The target is RNA polymerase subunit sigma-70 from Synechococcales.

Target sequence: MRALLEQLPELQGRVLKMRYGIDVDEPMSLTGIGRILGMSRDRVRNLERDGLAGLRRLSECVAAYVAG

Starting nanobody, numbered sequentially along the chain: QVQLVESGGGPVEAGGSLRLSCAASGRANDRLFTAWFRQAPGKEREFLSVLLEFVGLTSIADSVKGRFTMSRDPAKITVYLQMNGLKPEDTAVYYCAAVPQVNVDFSRNSNVEPDWGQGTQVTVSS

Predicted starting complex, target first:
């Protein structure tokens, strides 16, 4: 999981690690992440959305690799 | 070690529907991805869909988007492929595969070794 997140743009990867509890003690709320990163909850939500879209694309690439 | 068993295949009329199941035995919690593939006679294996287990994300190949959907039952560690609007060209052996959650390096030196099921035959008559 961590290796996938490191393939994303840095800020998207950081938001997802905090959101899902990777390299932190526990999963964080969107508001909590915003406080740490100095940005609005809406900005964090957009980063999460974009990061998840990137993870979806990476998952397709890995699956295609194992088939080929 | 995970053993995967596909089921739910069989003959179906064009336009019909089937739901395939992929059941895991053994250490099912050690997976990064679960994916569906198919292989028609004389063709290369085709990617259909993938589930990223940790976050529950799914993705469907464009060739079957709108007709096929992927889902899971986390309590039973069973993954499903719902196939609607089946066409004769969907005739193939359908496989599920699991990719382990070991350190996956996406460089060219990655040693990702999937666990494959034995496959289930789907035959769509016109």
């Amino acid at each position: 999981m961590r290796a996938l997140l490191e393939q994303l743009p840095e800020l998207q990867g950081r938001v997802l690690k905090m959101r899902y509890g990777i390299d932190v003690d526990e999963p964080m709320s969107l508001t909590g992440i915003g406080r740490i990163l100095g940005m609005s909850r809406d900005r964090v939500r957009n980063l999460e959305r974009d990061g998840l879209a990137g993870l979806r694309r990476l998952s397709e690439c890995v699956a295609a690799y194992v088939a080929g | 070690q995970v053993q995967l068993v596909e089921s739910g295949g069989g003959p179906v009329e064009a336009g019909g529907s089937l739901r395939l199941s992929c059941a895991a035995s053994g250490r099912a919690n050690d997976r990064l991805f679960t994916a569906w593939f198919r292989q028609a006679p004389g063709k290369e294996r085709e990617f259909l869909s993938v589930l990223l287990e940790f976050v529950g994300l799914t993705s469907i190949a464009d060739s079957v988007k709108g007709r096929f959907t992927m889902s899971r039952d986390p309590a039973k560690i069973t993954v499903y492929l719902q196939m609607n609007g089946l066409k004769p060209e969907d005739t193939a052996v359908y496989y599920c595969a699991a990719v382990p959650q070991v350190n996956v390096d996406f460089s060219r030196n990655s040693n990702v070794e999937p666990d494959w099921g034995q496959g289930t035959q789907v035959t769509v008559s016109s």

All structures and effects on binding described here are computed predictions, not measurements.

## Variant 1

Changing binder Leu52 to Thr and Gln101 to Val is predicted to be unfavorable for binding. In the starting design, Leu52 of CDR2 rests against target Met1, Leu4 and Leu55, while Gln101 of CDR3 only grazes target Met1. The variant cannot be placed reliably on the target. A short, polar threonine plausibly suits this nonpolar patch poorly, although Val101 may share the blame. The starting design remains the current lead.

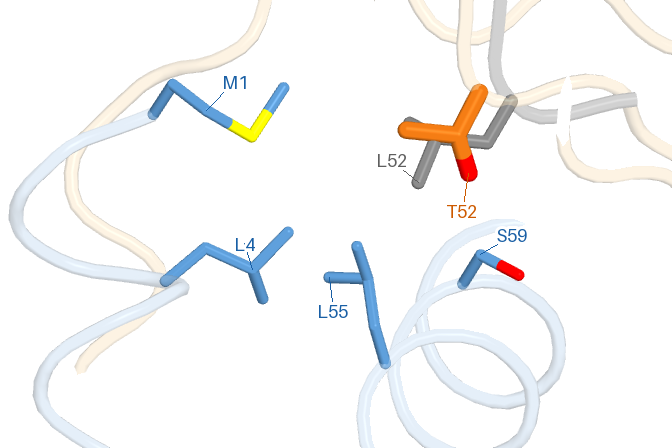
Binder Leu52 to Thr, with the old side chain in gray, the new one in orange, and target Met1, Leu4, Leu55 and Ser59 in blue. These views use one predicted model apiece and draw its polar contacts as dashes; the text counts only contacts that most of the models share.

## Variant 2

Computed scoring of Leu57 to Val with Ser110 to Gly places the pair level with the current lead. In CDR2, the shorter valine retains contact with target Leu52 and Arg56 but no longer reaches Leu55, a loss that appears tolerable. CDR3 position 110 only brushes target Tyr65 with either residue. Neither substitution is kept.

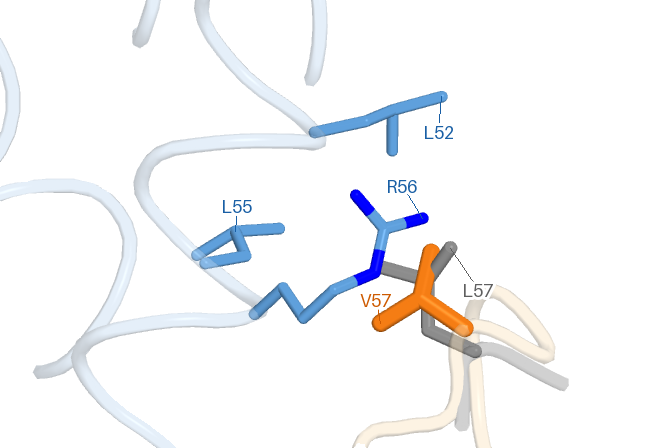
Binder Leu57 to Val beside target Leu52, Leu55 and Arg56.

## Variant 3

For the variant with Val104 to Trp and Phe106 to Ile, predicted affinity holds steady. In CDR3, Phe106 lies against target Ala3, Leu4, Gln7 and Val62, whereas isoleucine reaches only Val62. Position 104 trades a faint touch on target Ala3 for packing against Val62, and binder Leu57 loses target Leu52. The larger tryptophan may offset the smaller isoleucine. The lead is unchanged.

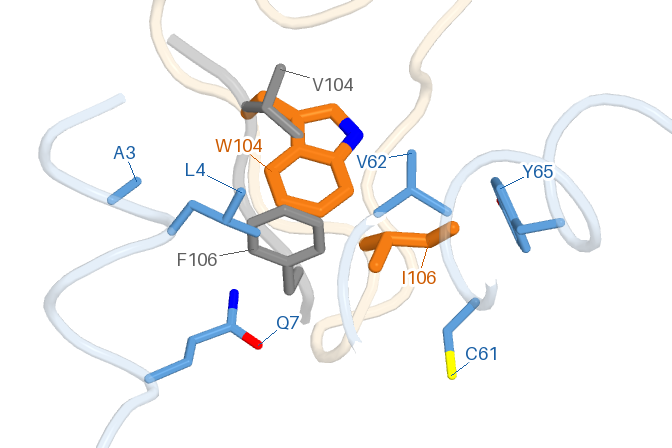
Binder Val104 to Trp and Phe106 to Ile near target Ala3, Leu4, Gln7 and Val62.

## Variant 4

Together, binder Leu52 to Gln, Phe106 to Tyr and Val112 to Ala have an unfavorable predicted effect and are dropped. No dependable binding arrangement emerges, so the new contacts are unknown. As with threonine, a polar group at position 52 may be a poor partner for target Met1, Leu4 and Leu55. That effect cannot be separated from adding a hydroxyl at 106 or trimming CDR3 Val112, which skims target Val66.

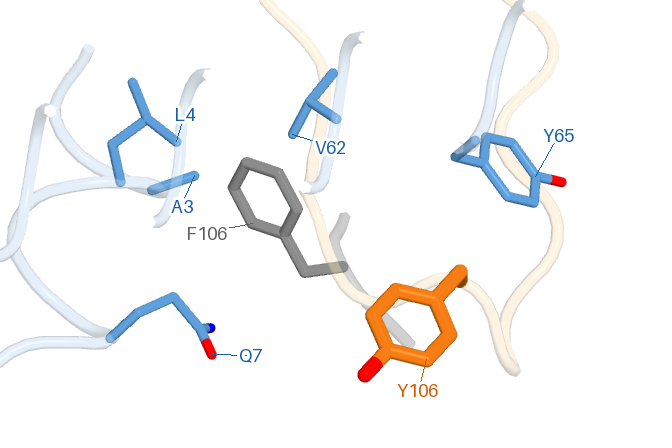
Binder Phe106 to Tyr, overlaid on the lead's pose, with target Ala3, Leu4, Gln7 and Val62.

## Variant 5

Scoring of Thr58 to Arg with Phe106 to His places predicted binding below the current lead, which stands. Thr58 in CDR2 makes a backbone hydrogen bond to target Arg56. An arginine here could repel that residue, while histidine offers target Leu4 and Val62 a more polar ring than phenylalanine. Both explanations are tentative, because the variant's position on the target is uncertain.

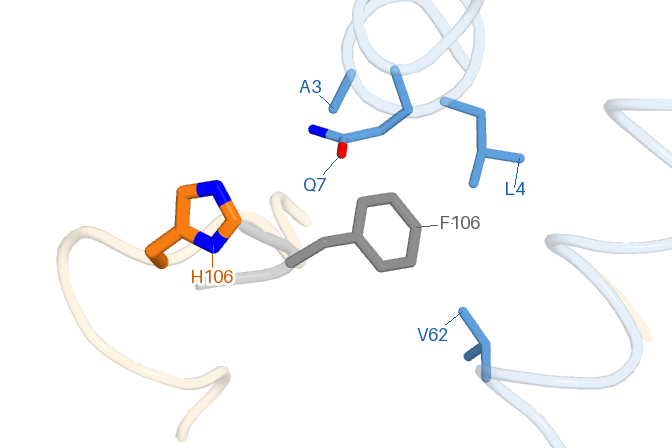
Binder Phe106 to His, overlaid on the lead's pose, with target Ala3, Leu4, Gln7 and Val62.

## Variant 6

With Val55 to Phe and Asn109 to Phe, predicted affinity improves. Val55 in CDR2 meets only target Tyr20, but phenylalanine also reaches Met1, Leu5, Leu52 and Leu55. In CDR3, Asn109 has no consistent partner, whereas Phe109 settles against target Val62 and Tyr65. Meanwhile, binder Leu32 loses target Leu4 and binder Leu52 loses target Met1.

Covering more nonpolar surface with aromatic rings probably outweighs these losses, though each ring's share is unknown. Both substitutions enter the current lead.

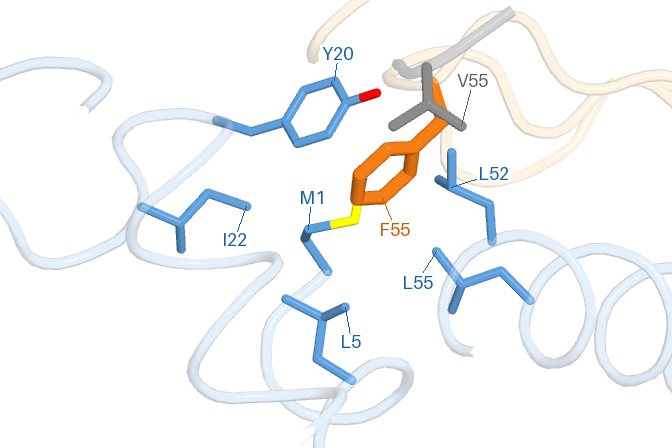
Binder Val55 to Phe among target Met1, Leu5, Tyr20, Ile22, Leu52 and Leu55.

## Variant 7

Binder Leu52 to Ile with Thr58 to Val has essentially no predicted effect. Isoleucine keeps target Leu55 and exchanges target Leu4 for Ser59, suggesting that position 52 accepts another nonpolar shape. Val58 preserves the hydrogen bond to target Arg56, as is reasonable for a bond made through the backbone. Neither substitution is adopted here.

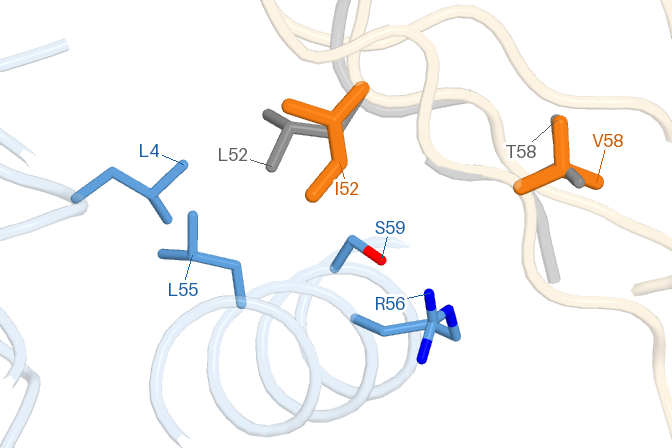
Binder Leu52 to Ile and Thr58 to Val with target Leu4, Leu55, Arg56 and Ser59.

## Variant 8

Computed scoring of binder Ser59 to Asp with Phe109 to Gly places the pair far below the current lead. Binder Ser59, in CDR2, hydrogen-bonds to target Glu60, so aspartate would bring like charges together. Glycine removes the ring that covers target Val62 and Tyr65. Either could explain why no convincing complex is predicted, and both are discarded.

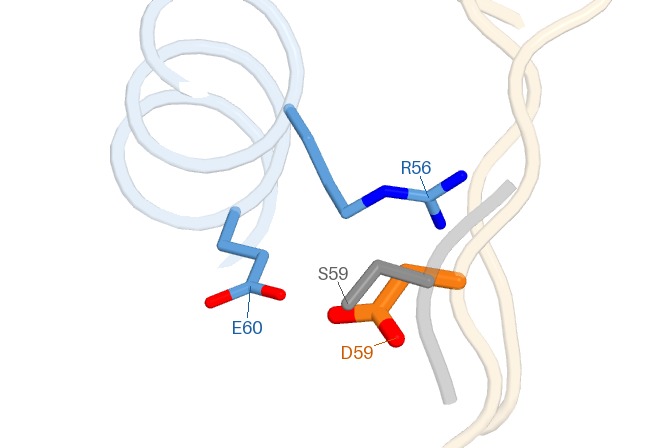
Binder Ser59 to Asp near target Arg56 and Glu60.

## Variant 9

For Leu32 to Tyr with Val99 to Ile, predicted affinity declines. Leu32 in CDR1 contacts target Met1, but tyrosine finds no lasting partner. In CDR3, Ile99 turns a marginal contact with target Val66 into packing against Ala63 and Val66, and framework Phe37 also gains target Ala63. The contacts point toward Tyr32 as the cost without isolating it. The lead is retained.

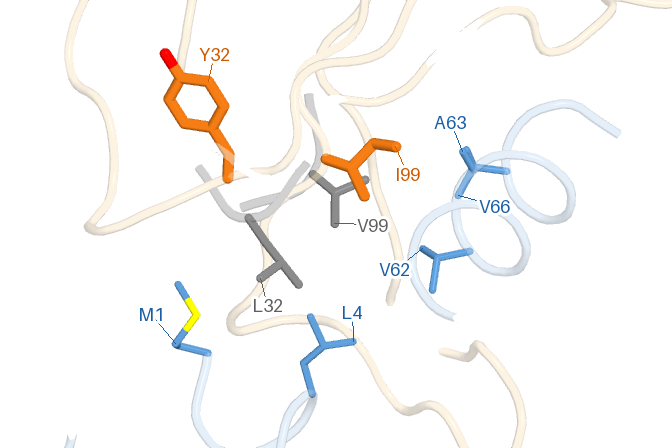
Binder Leu32 to Tyr and Val99 to Ile with target Met1, Leu4, Ala63 and Val66.

## Variant 10

Binder Ser59 to Arg with Phe109 to Val is computed to be unfavorable. Arginine forms a salt bridge with target Glu60 in place of serine's hydrogen bond, while valine loses target Val62 and scarcely reaches Tyr65. Salt bridges often yield little because both charges must shed water, and this one may not repay the lost aromatic packing. Neither substitution is kept.

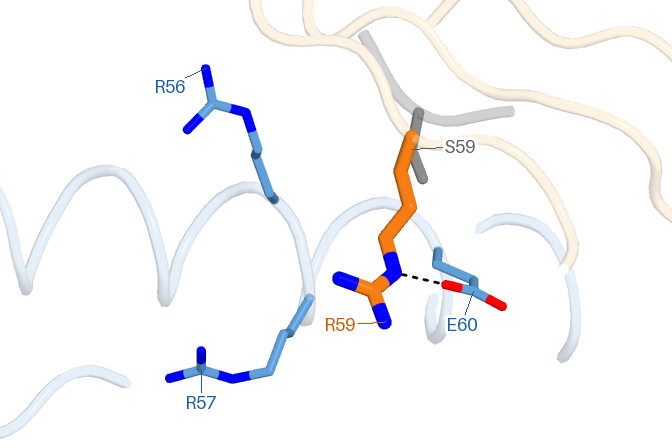
Binder Ser59 to Arg near target Arg56, Arg57 and Glu60.

## Variant 11

Scoring of Phe54 to Trp with Val112 to Glu puts predicted binding below the current lead. Phe54 in CDR2 touches target Met1, Tyr20 and Ile22, and tryptophan loses Tyr20 despite its size. Glu112 brings a charge close to nonpolar target Val66. Either may cost more than is recovered as binder Phe55 gains target Ile22 and binder Trp116 gains target Ala67. The pair is set aside.

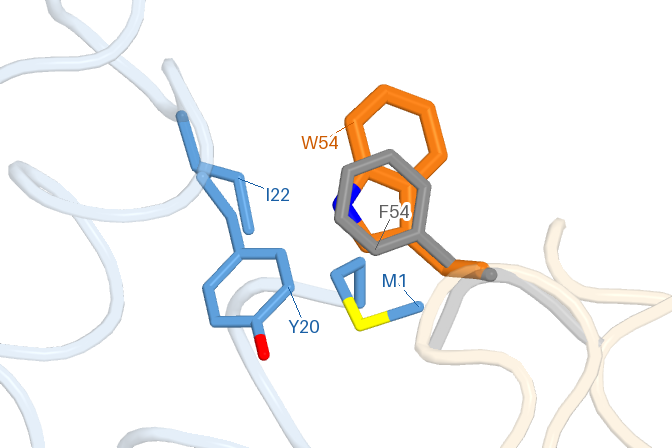
Binder Phe54 to Trp beside target Met1, Tyr20 and Ile22.

## Variant 12

With Phe54 to Pro and Arg108 to Lys, modelled affinity declines, leaving the lead unchanged. Proline keeps target Met1 but gives up Tyr20 and Ile22. Among other shifts, binder Phe55 loses target Leu52. CDR3 position 108 makes no persistent contact with either residue, so the likelier cause is proline, which removes an aromatic ring and constrains the loop.

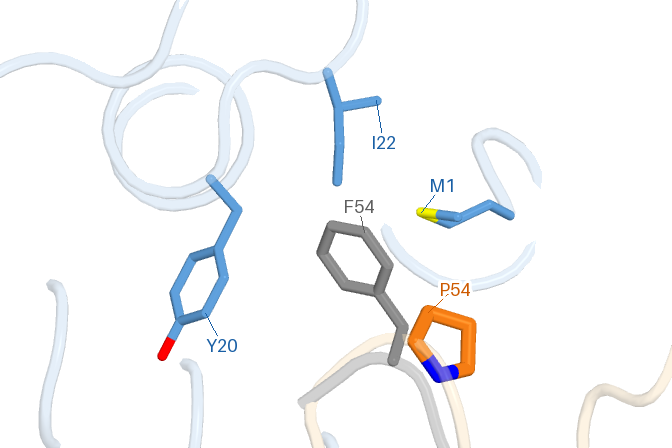
Binder Phe54 to Pro beside target Met1, Tyr20 and Ile22.

## Variant 13

The combination of Thr58 to Val, Phe106 to Tyr and Pro114 to Val is predicted to be favorable. Each position keeps its target partners: Arg56 for Val58; Ala3, Leu4, Gln7 and Val62 for Tyr106; and Val66 for Val114 in CDR3. The differences lie elsewhere. Binder Phe109 gains target Cys61 and a backbone hydrogen bond to Tyr65, binder Phe37 gains target Val66, and binder Val50 loses target Glu60.

Replacing proline may let CDR3 settle differently, but no single substitution can be credited. All three join the current lead. Tyr106 also appeared in variant 4, a reminder that a group's outcome is not a verdict on each member.

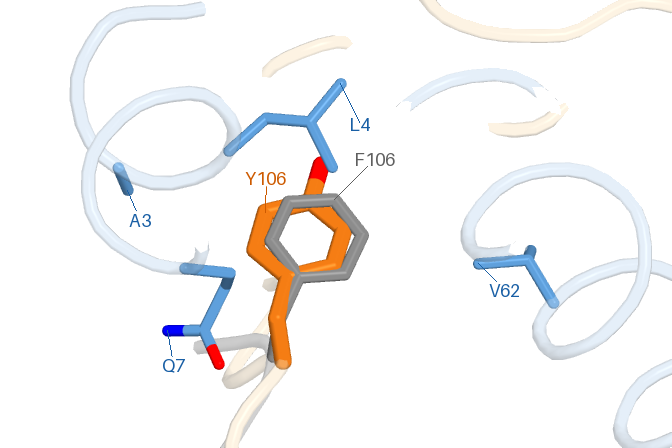
Binder Phe106 to Tyr with target Ala3, Leu4, Gln7 and Val62.

## Variant 14

Computed scoring of binder Phe33 to Met, Ser59 to Tyr and Val114 to Leu places the variant far below the current lead, with no trustworthy bound structure. In the lead, Phe33 of CDR1 spans target Leu4, Ser59 and Val62, and flexible methionine may replace its flat ring poorly. Tyrosine could also crowd target Glu60, as could leucine at target Val66. None is carried forward.

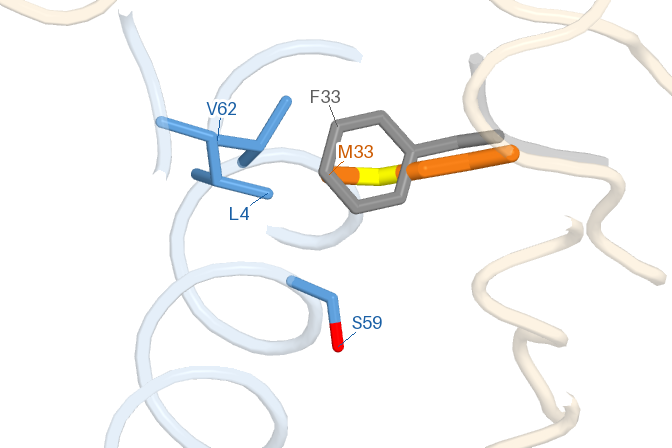
Binder Phe33 to Met with target Leu4, Ser59 and Val62.

## Variant 15

For Val99 to Ile with Val112 to Ile, predicted affinity improves greatly. Ile99 lies against target Val66, which valine only grazed, and Ile112 maintains the lead's contact with target Tyr65. Binder Phe37, Leu57 and Val102 gain target Ala63, Arg56 and Val62, respectively. Binder Phe55 loses target Leu5, and binder Tyr106 loses target Ala3 and Leu4.

An extra carbon at each site may tighten the fit along the target helix, though these mixed changes do not fully explain so large a gain. Ile99 fares differently than in variant 9, with a different companion and background. Both isoleucines enter the current lead.

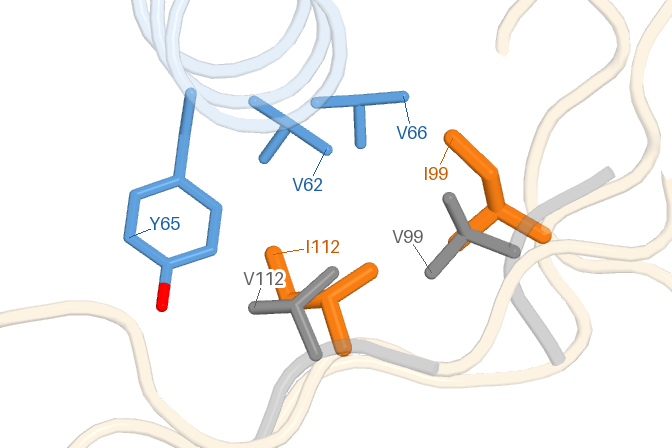
Binder Val99 to Ile and Val112 to Ile along target Val62, Tyr65 and Val66.

## Variant 16

Binder Leu52 to Trp with Val114 to Ser has no appreciable predicted effect. Tryptophan preserves contact with target Leu4 and Leu55, suggesting that nonpolar character matters more here than size. Serine largely withdraws from target Val66, perhaps balanced by binder Phe55 gaining target Leu5 and Ile22 and binder Val104 gaining target Ala3. The lead stays as it is.

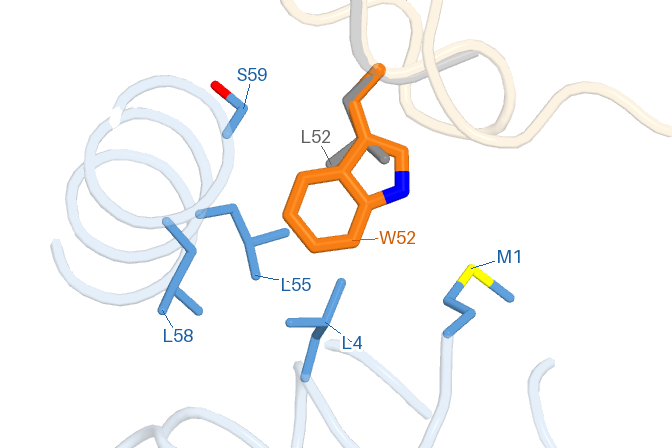
Binder Leu52 to Trp among target Met1, Leu4, Leu55, Leu58 and Ser59.

## Variant 17

Scoring of Leu32 to Val, Val50 to Ile and Val114 to Tyr puts predicted binding far below the current lead. Val32 still meets target Met1 and Tyr114 still meets target Val66, while Ile50 in CDR2 keeps target Ala63 but loses target Ser59. Framework contacts shift as well: Phe37 loses target Ala63 and Ala67, and Phe47 gains target Val66 and Ala67. Added bulk at 50 or 114 may displace the binder along this helix. None of the three is kept.

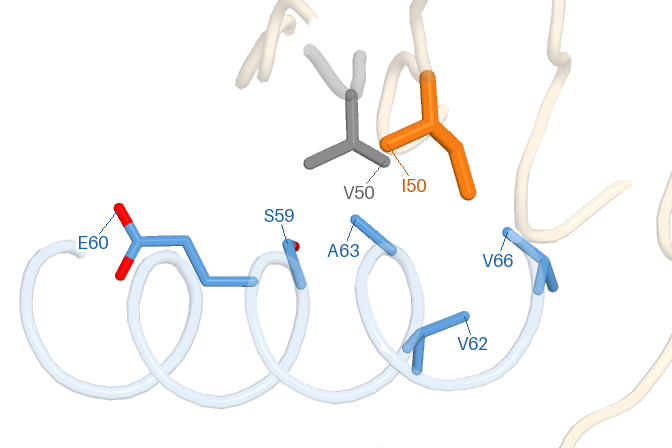
Binder Val50 to Ile with target Ser59, Glu60, Val62, Ala63 and Val66.

## The resulting design

Variant 15 is the best design overall, with predicted binding far better than at the start and a confidently modelled interface. It carries Val55 to Phe, Thr58 to Val, Val99 to Ile, Phe106 to Tyr, Asn109 to Phe, Val112 to Ile and Pro114 to Val.

Final sequence: QVQLVESGGGPVEAGGSLRLSCAASGRANDRLFTAWFRQAPGKEREFLSVLLEFFGLVSIADSVKGRFTMSRDPAKITVYLQMNGLKPEDTAVYYCAAIPQVNVDYSRFSNIEVDWGQGTQVTVSS

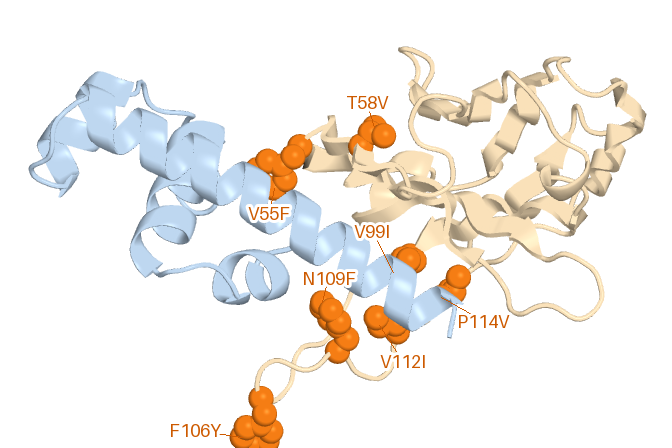
The final complex, with the target in pale blue, the binder in pale orange and the substituted side chains as orange spheres.

The predictions favor broad nonpolar coverage of two target regions, although every preference is inferred from substitutions made in groups. Around target Met1, Leu4, Tyr20, Ile22, Leu52 and Leu55, they favor phenylalanine at binder positions 54 and 55 and a hydrophobic residue at 52 (Leu, Ile or Trp) and 57 (Leu or Val), with binder Leu32 and Phe33 retained.

Along the target helix from Ser59 to Ala67, they favor binder Phe109, isoleucines at 99 and 112, and compact residues at 50 and 114, supported by framework Phe37 and Phe47. Opposite target Glu60, the small, hydrogen-bonding binder Ser59 is the safest choice, since every variant replacing it fares worse. Binder position 58 accepts Thr or Val, and 106 accepts Phe or Tyr, or Ile alongside Trp104.

On the same evidence, the binder should avoid polar residues at 52, acidic residues at 59 or 112, bulky residues at 114, replacement of Leu32 or Phe54, and loss of the aromatic ring at 33 or 109.